# Mutating a helical minibinder against a Georgenia STAS domain

The starting design was a 67-residue minibinder that laid two helices against its target, a STAS domain-containing protein from Georgenia. All structures and outcomes here were computed with a model, not measured.

Target sequence: MARAQEAGWVSVLASETATRLVLTGELDEAVIHDLRAAVDAAARRALPTEIDARNVTFMDSSSVAALTRLAARLSTRPRLIEPPELLRFLLDVTKLDEAMDVVEQDPGFVGEPLHRKPDVTPA

Starting binder sequence: DNLFDGMSREEFREYVAEVDERQREKNAELAKRDPELAREADRAFLRLLRSIPRDFREAQRAARARQ

Structure prediction before any mutation:
Amino acid sequence: MARAQEAGWVSVLASETATRLVLTGELDEAVIHDLRAAVDAAARRALPTEIDARNVTFMDSSSVAALTRLAARLSTRPRLIEPPELLRFLLDVTKLDEAMDVVEQDPGFVGEPLHRKPDVTPA
Amino acid sequence: DNLFDGMSREEFREYVAEVDERQREKNAELAKRDPELAREADRAFLRLLRSIPRDFREAQRAARARQ
């Protein structure tokens, strides 16, 4: 039956030596603010940064631009981990991923979430 | 470091035309191997292409603010 479209989701994992952005689903206007916040957090850490794209089903040009801006703020090129064939096709056709290095096999990451959902505080 | 920074209207039209031609060529090749993925890629491409004019406007506005 029709494939369910998943809302985009962004999280940040941190270790003492690296940062990993974990991206899931469709990255578009619905999550661009979350993505930009994650990009800013990763840039402030100023460590080698990886972008886990294995569960990304779509990425619009603003989302790619946000990741490209991250690359400009870091001393090393971010690594795009295991992008699905559909995403690789789109980025290749449009050349929007020229600021990143594609890695086909995840080298692994041991770290903890940097961003937790805020506590809902009764006012 | 926006892809569209400093791009004129003519350069943008040329970029879009080039991307559209690349899509047709690469999608036709993909369709020989995986027609369902080629159809999905075409839908995703059209959706991504629609987002590019917005980013172009953002880049132009940023460049003008820098003067």
């Amino acid at each position: 039956m029709a494939r369910a479209q998943e809302a985009g989701w962004v999280s940040v994992l941190a270790s003492e030596t690296a940062t990993r952005l974990v991206l899931t689903g469709e990255l578009d206007e619905a999550v661009i603010h979350d993505l930009r916040a994650a990009v800013d957090a990763a840039a402030r850490r100023a460590l080698p940064t990886e972008i886990d794209a294995r569960n990304v089903t779509f990425m619009d040009s603003s989302s790619v631009a946000a990741l490209t801006r991250l690359a400009a703020r870091l001393s090393t090129r971010p690594r795009l981990i295991e992008p699905p064939e559909l995403l690789r096709f789109l980025l290749d056709v449009t050349k929007l991923d020229e600021a990143m290095d594609v890695v086909e096999q995840d080298p692994g990451f041991v770290g903890e979430p940097l961003h937790r959902k805020p506590d809902v505080t009764p006012a | 470091d926006n892809l569209f920074d400093g791009m004129s209207r003519e350069e943008f039209r040329e970029y879009v035309a080039e991307v559209d031609e690349r899509q047709r060529e690469k999608n036709a090749e993909l369709a020989k191997r995986d027609p369902e993925l080629a159809r999905e890629a075409d839908r995703a491409f059209l959706r991504l292409l629609r987002s590019i004019p917005r980013d172009f406007r953002e880049a132009q506005r940023a460049a003008r603010a820098r003067q």

The binder's helix 1 ran along the target's Phe89, Asp92, Val93, Thr94 and Lys95. Helix 2 covered the target's nonpolar Leu86, Leu90 and Leu96, then reached its Ser61, Ser62 and the acidic Glu26, Asp28, Glu29 and Asp60. Each mutant was made from, and compared with, the working design, meaning the best one so far.

## 1. p.Lys26Tyr and p.Glu40Tyr

Binder Lys26, in helix 1, lay against target Phe89 and Val93 and formed a salt bridge with Asp92. Glu40, in helix 2, only grazed target Leu86.

Making both tyrosine was expected to hurt badly. The model could not place the mutant reliably, so there were no new contacts to interpret. Losing lysine's combination of a greasy stem and a charged tip may have contributed.

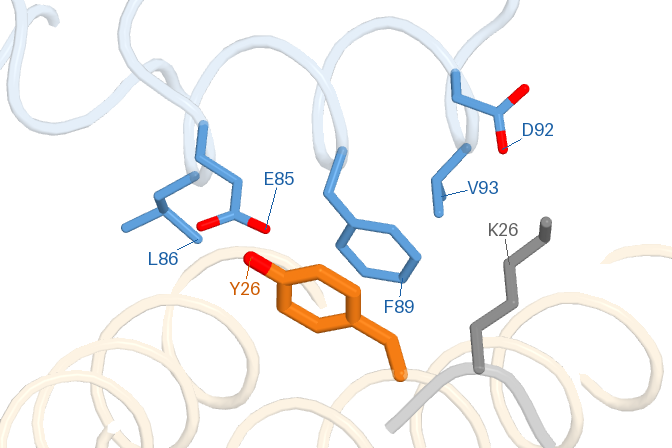
The p.Lys26Tyr site near target Phe89, Asp92 and Val93, with the old side chain gray, the new one orange and target residues blue. The close-ups each come from a single predicted structure, whose polar contacts are dashed; the discussion ignores those that don't recur across predictions.

## 2. p.Tyr15Leu and p.Arg22Leu

In helix 1, Tyr15 hydrogen-bonded to the backbone of target Thr94. Arg22 did likewise with target Asp92 and Val93, paired with Asp92's charge and rested against Lys95.

The leucines were predicted to destabilize the complex severely. Leu15 made no lasting contact, Leu22 merely leaned on target Val93, and packing loosened elsewhere. Leucine's side chain cannot hydrogen-bond, which probably left this stretch of target backbone poorly held.

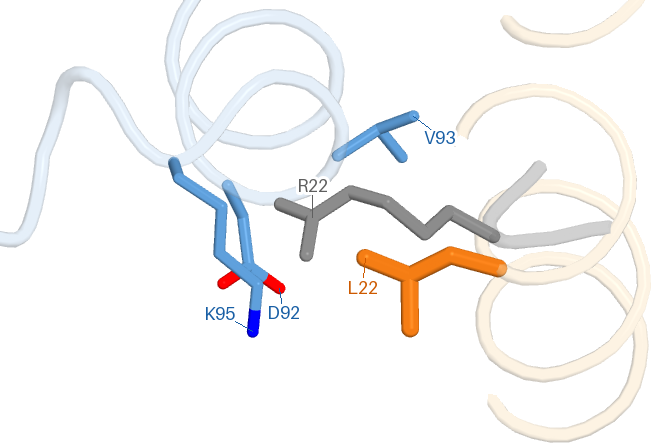
p.Arg22Leu beside target Asp92, Val93 and Lys95, with the old binder overlaid on the new pose.

## 3. p.Tyr15Glu and p.Lys26Trp

This mutant replaced Tyr15, bonded to target Thr94, and Lys26, the partner of target Phe89, Asp92 and Val93.

A large reduction in affinity was expected. Glu15 formed a salt bridge with target Lys95, and Trp26 packed against Glu85, Phe89 and Asp92. These apparently failed to replace the original polar links, and binder Arg22 also lost its bond to target Val93.

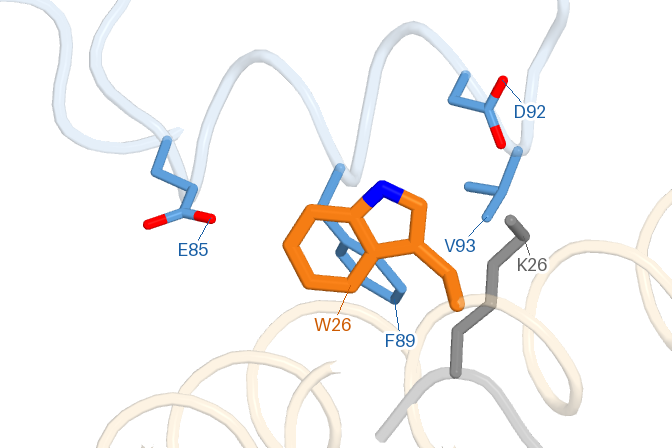
p.Lys26Trp among target Glu85, Phe89, Asp92 and Val93.

## 4. p.Asn2Ile, p.Leu37Asn and p.Leu48Asn

Asn2, in the binder's opening loop, brushed target Ala65 and Arg69. In helix 2, Leu37 packed against target Glu85 and Leu86, and Leu48 against Leu90 and Leu96.

Together the mutations were expected to hurt greatly, and no dependable binding position emerged. Burying asparagine's amide without partners is costly, so the two leucine replacements were the likelier causes.

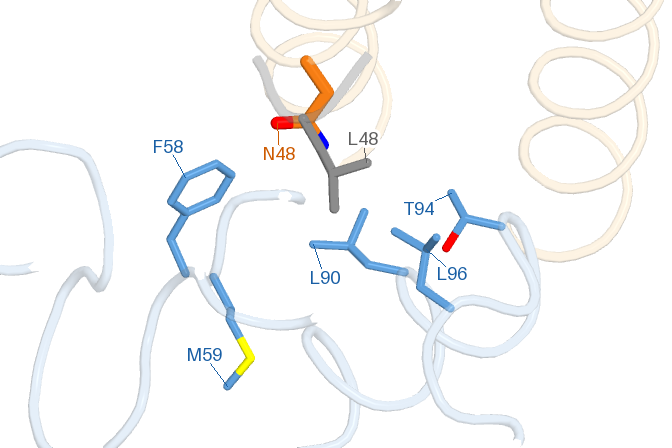
p.Leu48Asn overlaid on the earlier pose, near target Phe58, Leu90, Thr94 and Leu96.

## 5. p.Leu3Phe, p.Leu48Asp and p.Asp55Gln

Loop residue Leu3 and helix 2's Leu48 both touched target Leu96. Further along that helix, Asp55 hydrogen-bonded to target Ser61 and Ser62.

The prediction was a sharply destabilized complex with no trustworthy arrangement. A charge at position 48 plausibly suited the nonpolar patch poorly, although the other mutations could also have mattered.

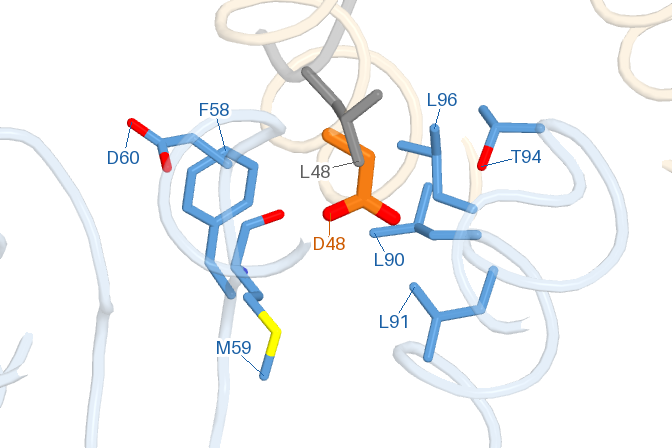
p.Leu48Asp overlaid on the earlier pose, near target Phe58, Asp60, Leu90 and Leu96.

## 6. p.Lys26Pro, p.Arg47Met and p.Ile52Met

Lys26 reached target Phe89, Asp92 and Val93. In helix 2, Arg47 paired with target Glu26 and Asp28 while lying on Phe58, and Ile52 skimmed Ser61.

Affinity was expected to fall steeply, and the mutant's placement was uncertain. Proline tends to break helices and methionine cannot form salt bridges, so either could have been responsible.

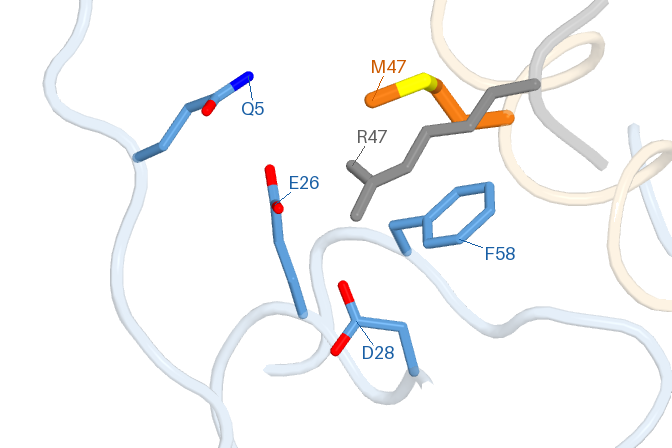
p.Arg47Met overlaid on the earlier pose, near target Glu26, Asp28 and Phe58.

## 7. p.Asn27Leu

Asn27, in helix 1, made only glancing contact with target Phe89.

Leucine was expected to make little difference and was not kept. It packed against that ring, but binder Leu30 lost its contact there, suggesting that one nonpolar contact had been traded for another.

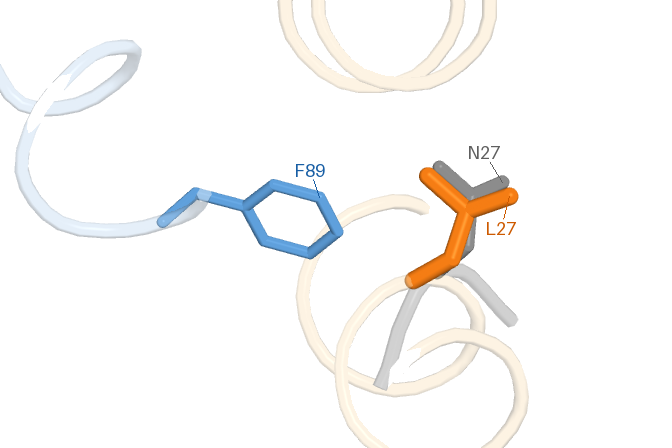
p.Asn27Leu next to target Phe89.

## 8. p.Glu18Asp, p.Ala41Gly and p.Ala44Leu

Glu18, in helix 1, formed a salt bridge with target Lys95. In helix 2, Ala41 sat against target Phe89, and Ala44 against Leu86 and Leu90.

This set was predicted to destabilize the complex. Asp18 kept the salt bridge and Leu44 additionally reached target Phe58, but Gly41 hardly met the target, and binder Leu3 and Val19 lost their packing. Glycine may have weakened the helix, or the larger leucine may have shifted the fit.

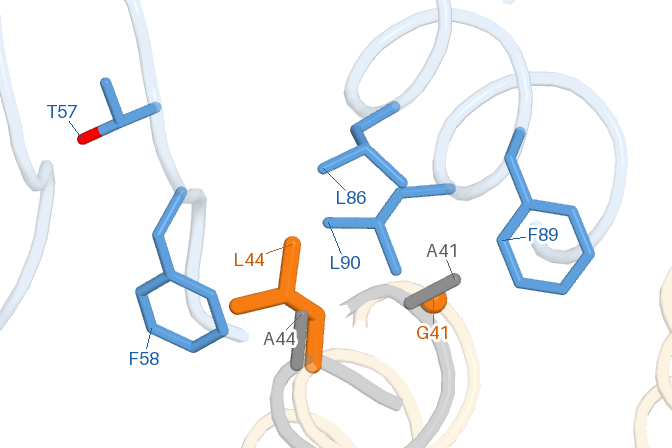
p.Ala44Leu and p.Ala41Gly facing target Phe58, Leu86, Phe89 and Leu90.

## 9. p.Glu40Leu

Glu40, in helix 2, lay at the fringe of the interface, just reaching target Leu86.

Predicted affinity stayed about level, and the working design stood. Leu40 touched the target just as lightly, so it probably buried little extra surface. Binder Glu18 and Arg22 lost their salt bridges without an evident penalty.

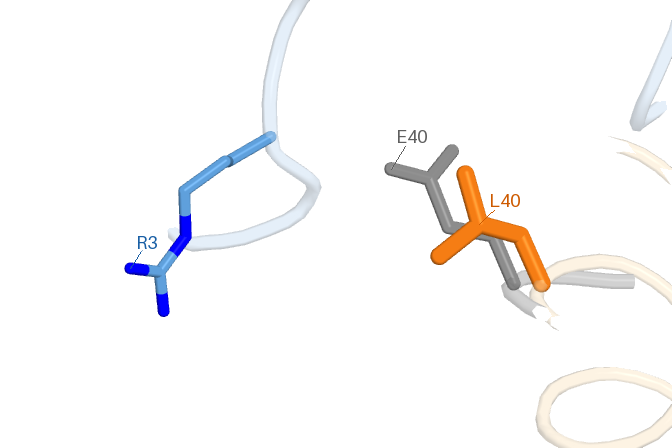
p.Glu40Leu, shown with target Arg3.

## 10. p.Val16Ile and p.Phe45Val

Val16, in helix 1, had no regular target partner. Phe45, in helix 2, pressed on target Leu90, Val93 and Thr94.

The pair was expected to enhance affinity, and both entered the working design. Ile16 remained out of contact, Val45 packed against target Phe89, and binder Ala44 reached target Phe58. A smaller residue may have let helix 2 settle differently, but other contacts were lost and neither mutation was tried alone.

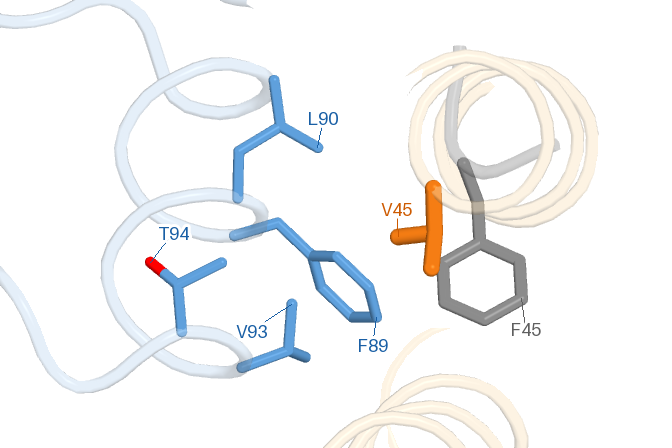
p.Phe45Val amid target Phe89, Leu90, Val93 and Thr94.

## 11. p.Gln23Leu

Gln23, in helix 1, rested its polar side chain on target Phe89.

Leucine was predicted to stabilize the complex and was carried forward. It touched both Phe89 and Val93 on the target, while binder Val45 and Leu48 gained packing on target Val93 and Leu90, respectively. Binder Arg22 regained its bond to target Val93, though it and Glu18 lost their salt bridges. Better coverage of a hydrophobic surface likely outweighed those losses.

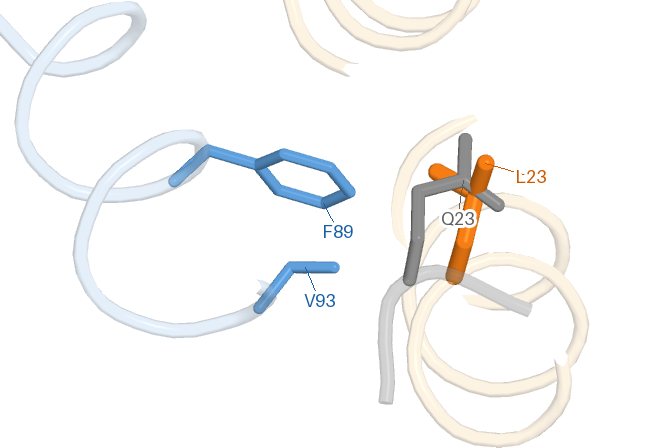
p.Gln23Leu beside target Phe89 and Val93.

## 12. p.Glu40Phe, p.Arg47Val and p.Ile52Ser

All three sites were in helix 2. Glu40 and Ile52 lightly touched target Leu86 and Ser61, respectively, while Arg47 engaged Glu26, Asp28 and Phe58.

The combination was expected to hurt severely and yielded no credible docking. Short, uncharged valine could not replace arginine's salt bridges, a plausible but unisolated cause.

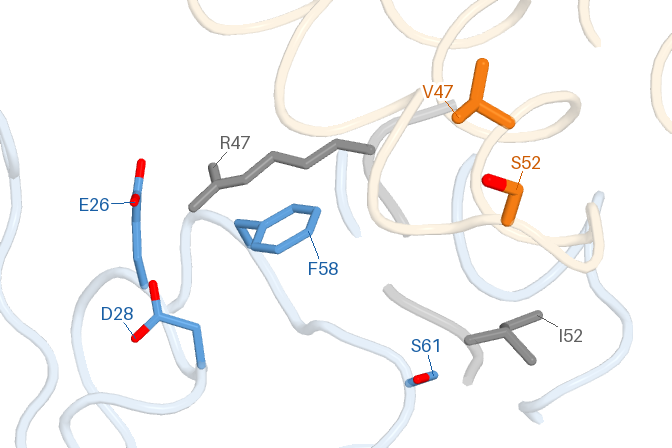
p.Arg47Val and p.Ile52Ser overlaid on the earlier pose, near target Glu26, Asp28, Phe58 and Ser61.

## 13. p.Arg22Ile, p.Leu23Met and p.Ala44Trp

Arg22 bonded to target Val93's backbone and lay against Lys95, and Leu23 covered Phe89 and Val93. Ala44 sat lightly over target Phe58, Leu86 and Leu90.

Much lower affinity was predicted. Ile22 only packed against target Val93, Met23 kept leucine's partners, and Trp44 spread across target Thr57, Phe58, Leu86, Leu87 and Leu90. Binder Val45 lost packing, so the big ring may have propped the helix away, compounding the missing hydrogen bond.

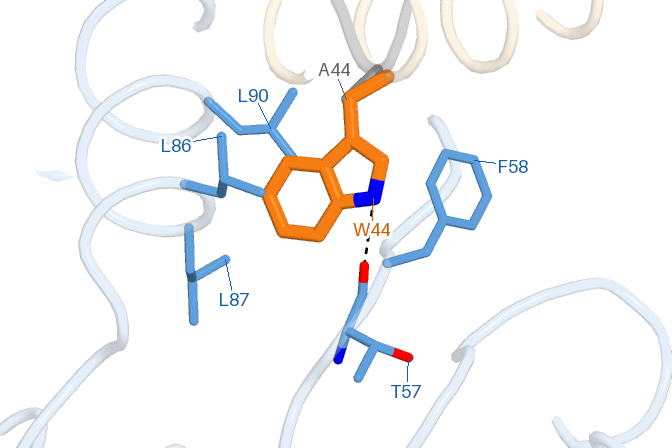
p.Ala44Trp against target Thr57, Phe58, Leu86, Leu87 and Leu90.

## 14. p.Arg24Glu, p.Asn27Leu and p.Pro53Tyr

In helix 1, Arg24 had no consistent target contact and Asn27 grazed target Phe89. Pro53, in helix 2, brushed target Ser61.

These mutations were expected to help, and all joined the working design. Leu27 packed against target Phe89, while Glu24 and Tyr53 held no lasting contacts. Binder Glu18 re-formed its salt bridge with target Lys95, and Arg22 its backbone bond to Asp92. Since p.Asn27Leu alone had been neutral in an earlier background, removing proline from a helix or altering surface charge may have contributed.

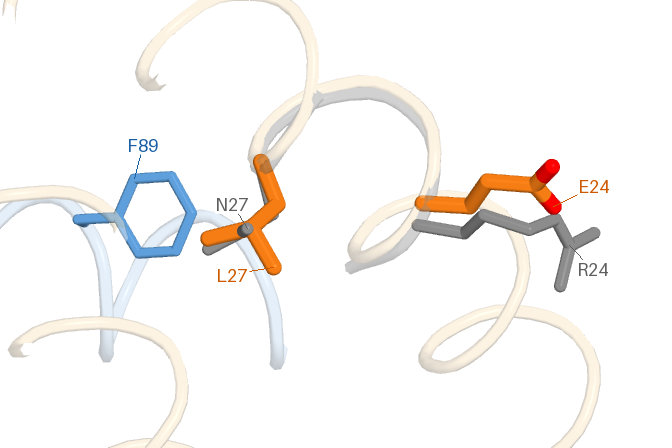
p.Asn27Leu and p.Arg24Glu, shown with target Phe89.

## 15. p.Asp1Met, p.Arg9Glu and p.Val45Phe

Asp1, at the binder's tip, formed a salt bridge with target Arg36. Arg9, in helix 1, had no stable target partner, and Val45 touched target Phe89 and Leu90.

Predicted stability was essentially unchanged, and the mutant was set aside. Met1 skimmed target Arg69, Glu9 stayed clear, and Phe45 packed against Val93. Position 45 apparently accepted either hydrophobic residue, which cautioned against crediting valine alone for the earlier gain.

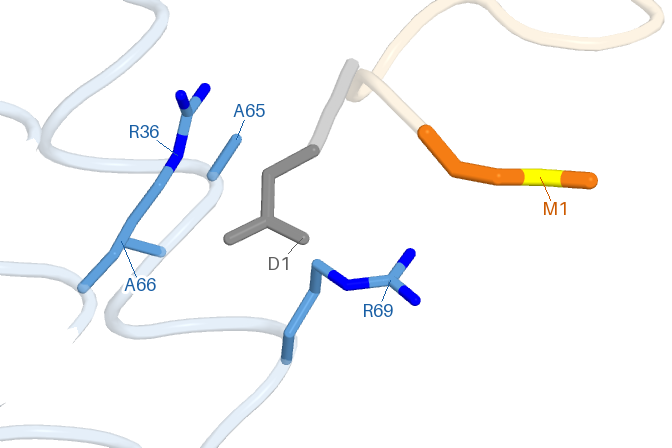
p.Asp1Met near target Arg36, Ala65, Ala66 and Arg69.

## 16. p.Arg22Glu

Arg22 hydrogen-bonded to the backbone of target Asp92 and Val93, formed a salt bridge with Asp92 and lay against Lys95.

Reversing its charge was expected to reduce affinity. Glu22 paired with target Lys95, but binder Glu18 lost that same partner and the backbone bonds vanished. Arginine's ability to donate hydrogen bonds, which glutamate, leucine and isoleucine side chains lack, probably made it the better fit.

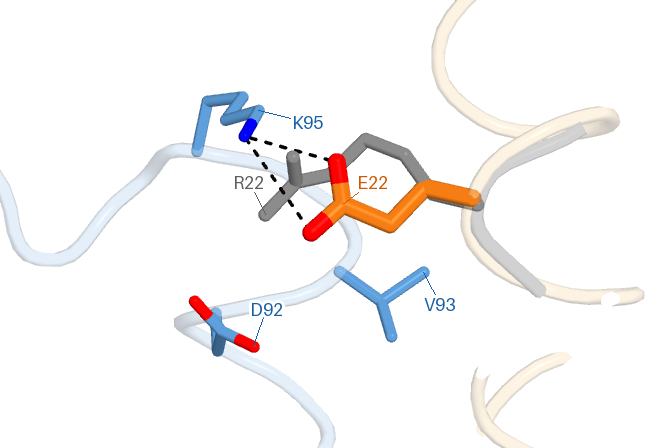
p.Arg22Glu beside target Asp92, Val93 and Lys95.

## 17. p.Glu40Gly and p.Leu48Asp

Glu40 now packed against target Leu86, and Leu48 nestled among target Phe58, Asp60, Leu90 and Thr94.

Strong destabilization was predicted. Gly40 scarcely reached the target. Asp48 still touched target Phe58, Asp60 and Leu90 and hydrogen-bonded to Ser61's backbone. That bond probably could not repay burying a negative charge beside another, and glycine may also have loosened the helix.

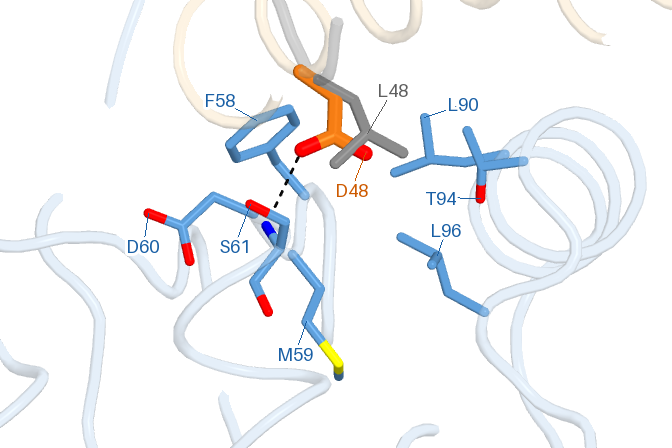
p.Leu48Asp among target Phe58, Asp60, Ser61 and Leu90.

## 18. p.Ala41Phe, p.Ser51Asn and p.Asp55Phe

Along helix 2, Ala41 touched target Phe89, Ser51 bonded to Ser61's backbone, and Asp55 bonded to Ser61 and Ser62.

This mutant was expected to hurt greatly. Phe41 packed against target Glu85, Leu86 and Phe89, Asn51 against Ser61, and Phe55 against Ala65. The hydrogen bonds to the target's serines were gone, and added bulk seemingly made a poor substitute.

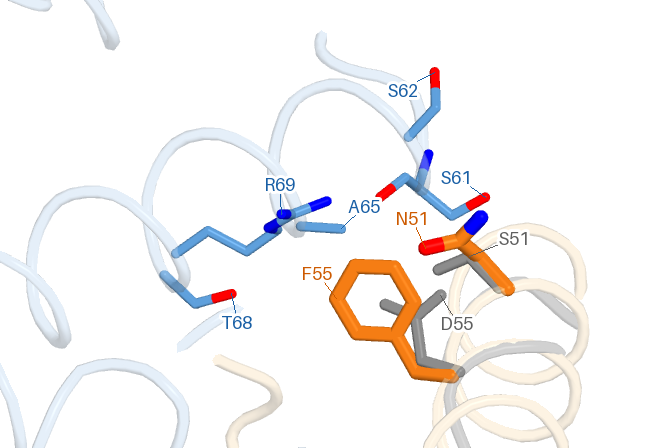
p.Asp55Phe and p.Ser51Asn near target Ser61, Ser62 and Ala65, with the old binder overlaid on the new pose.

## What the predictions favored

The best design was mutant 14, carrying p.Val16Ile, p.Gln23Leu, p.Arg24Glu, p.Asn27Leu, p.Phe45Val and p.Pro53Tyr. Its interface was modelled with confidence, and its predicted binding was far better than the starting design's.

Final binder sequence: DNLFDGMSREEFREYIAEVDERLEEKLAELAKRDPELAREADRAVLRLLRSIYRDFREAQRAARARQ

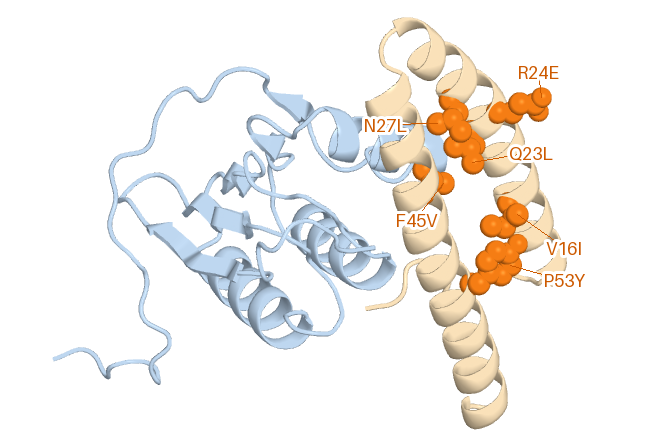
The final complex, with the target pale blue, the binder pale orange and side chains that differ from the start as orange spheres.

The predictions favored hydrophobic cover for the target's Phe89, Leu90 and Val93. Leucine at binder position 23 was the only gain traced to a single mutation. The preferred binder also had leucine at 48, valine or phenylalanine at 45, and small alanines at 41 and 44.

Around that core, the model favored polar partners. Binder Tyr15 and Arg22 held the target backbone from Asp92 to Thr94, Lys26 paired with target Asp92, and Ser51 and Asp55 bonded to the target's Ser61 and Ser62 region. Binder Arg47 and Arg54 met the target's acidic patch, although position 54 was never varied. Support for most of these came from combined mutations, with only Arg22 changed alone.

The changes to avoid, by these predictions, were polar or charged residues at binder position 48, bulk at 41 or 44, glycine or proline within the helices, and trading hydrogen bonds or Arg47's charge for extra nonpolar contact.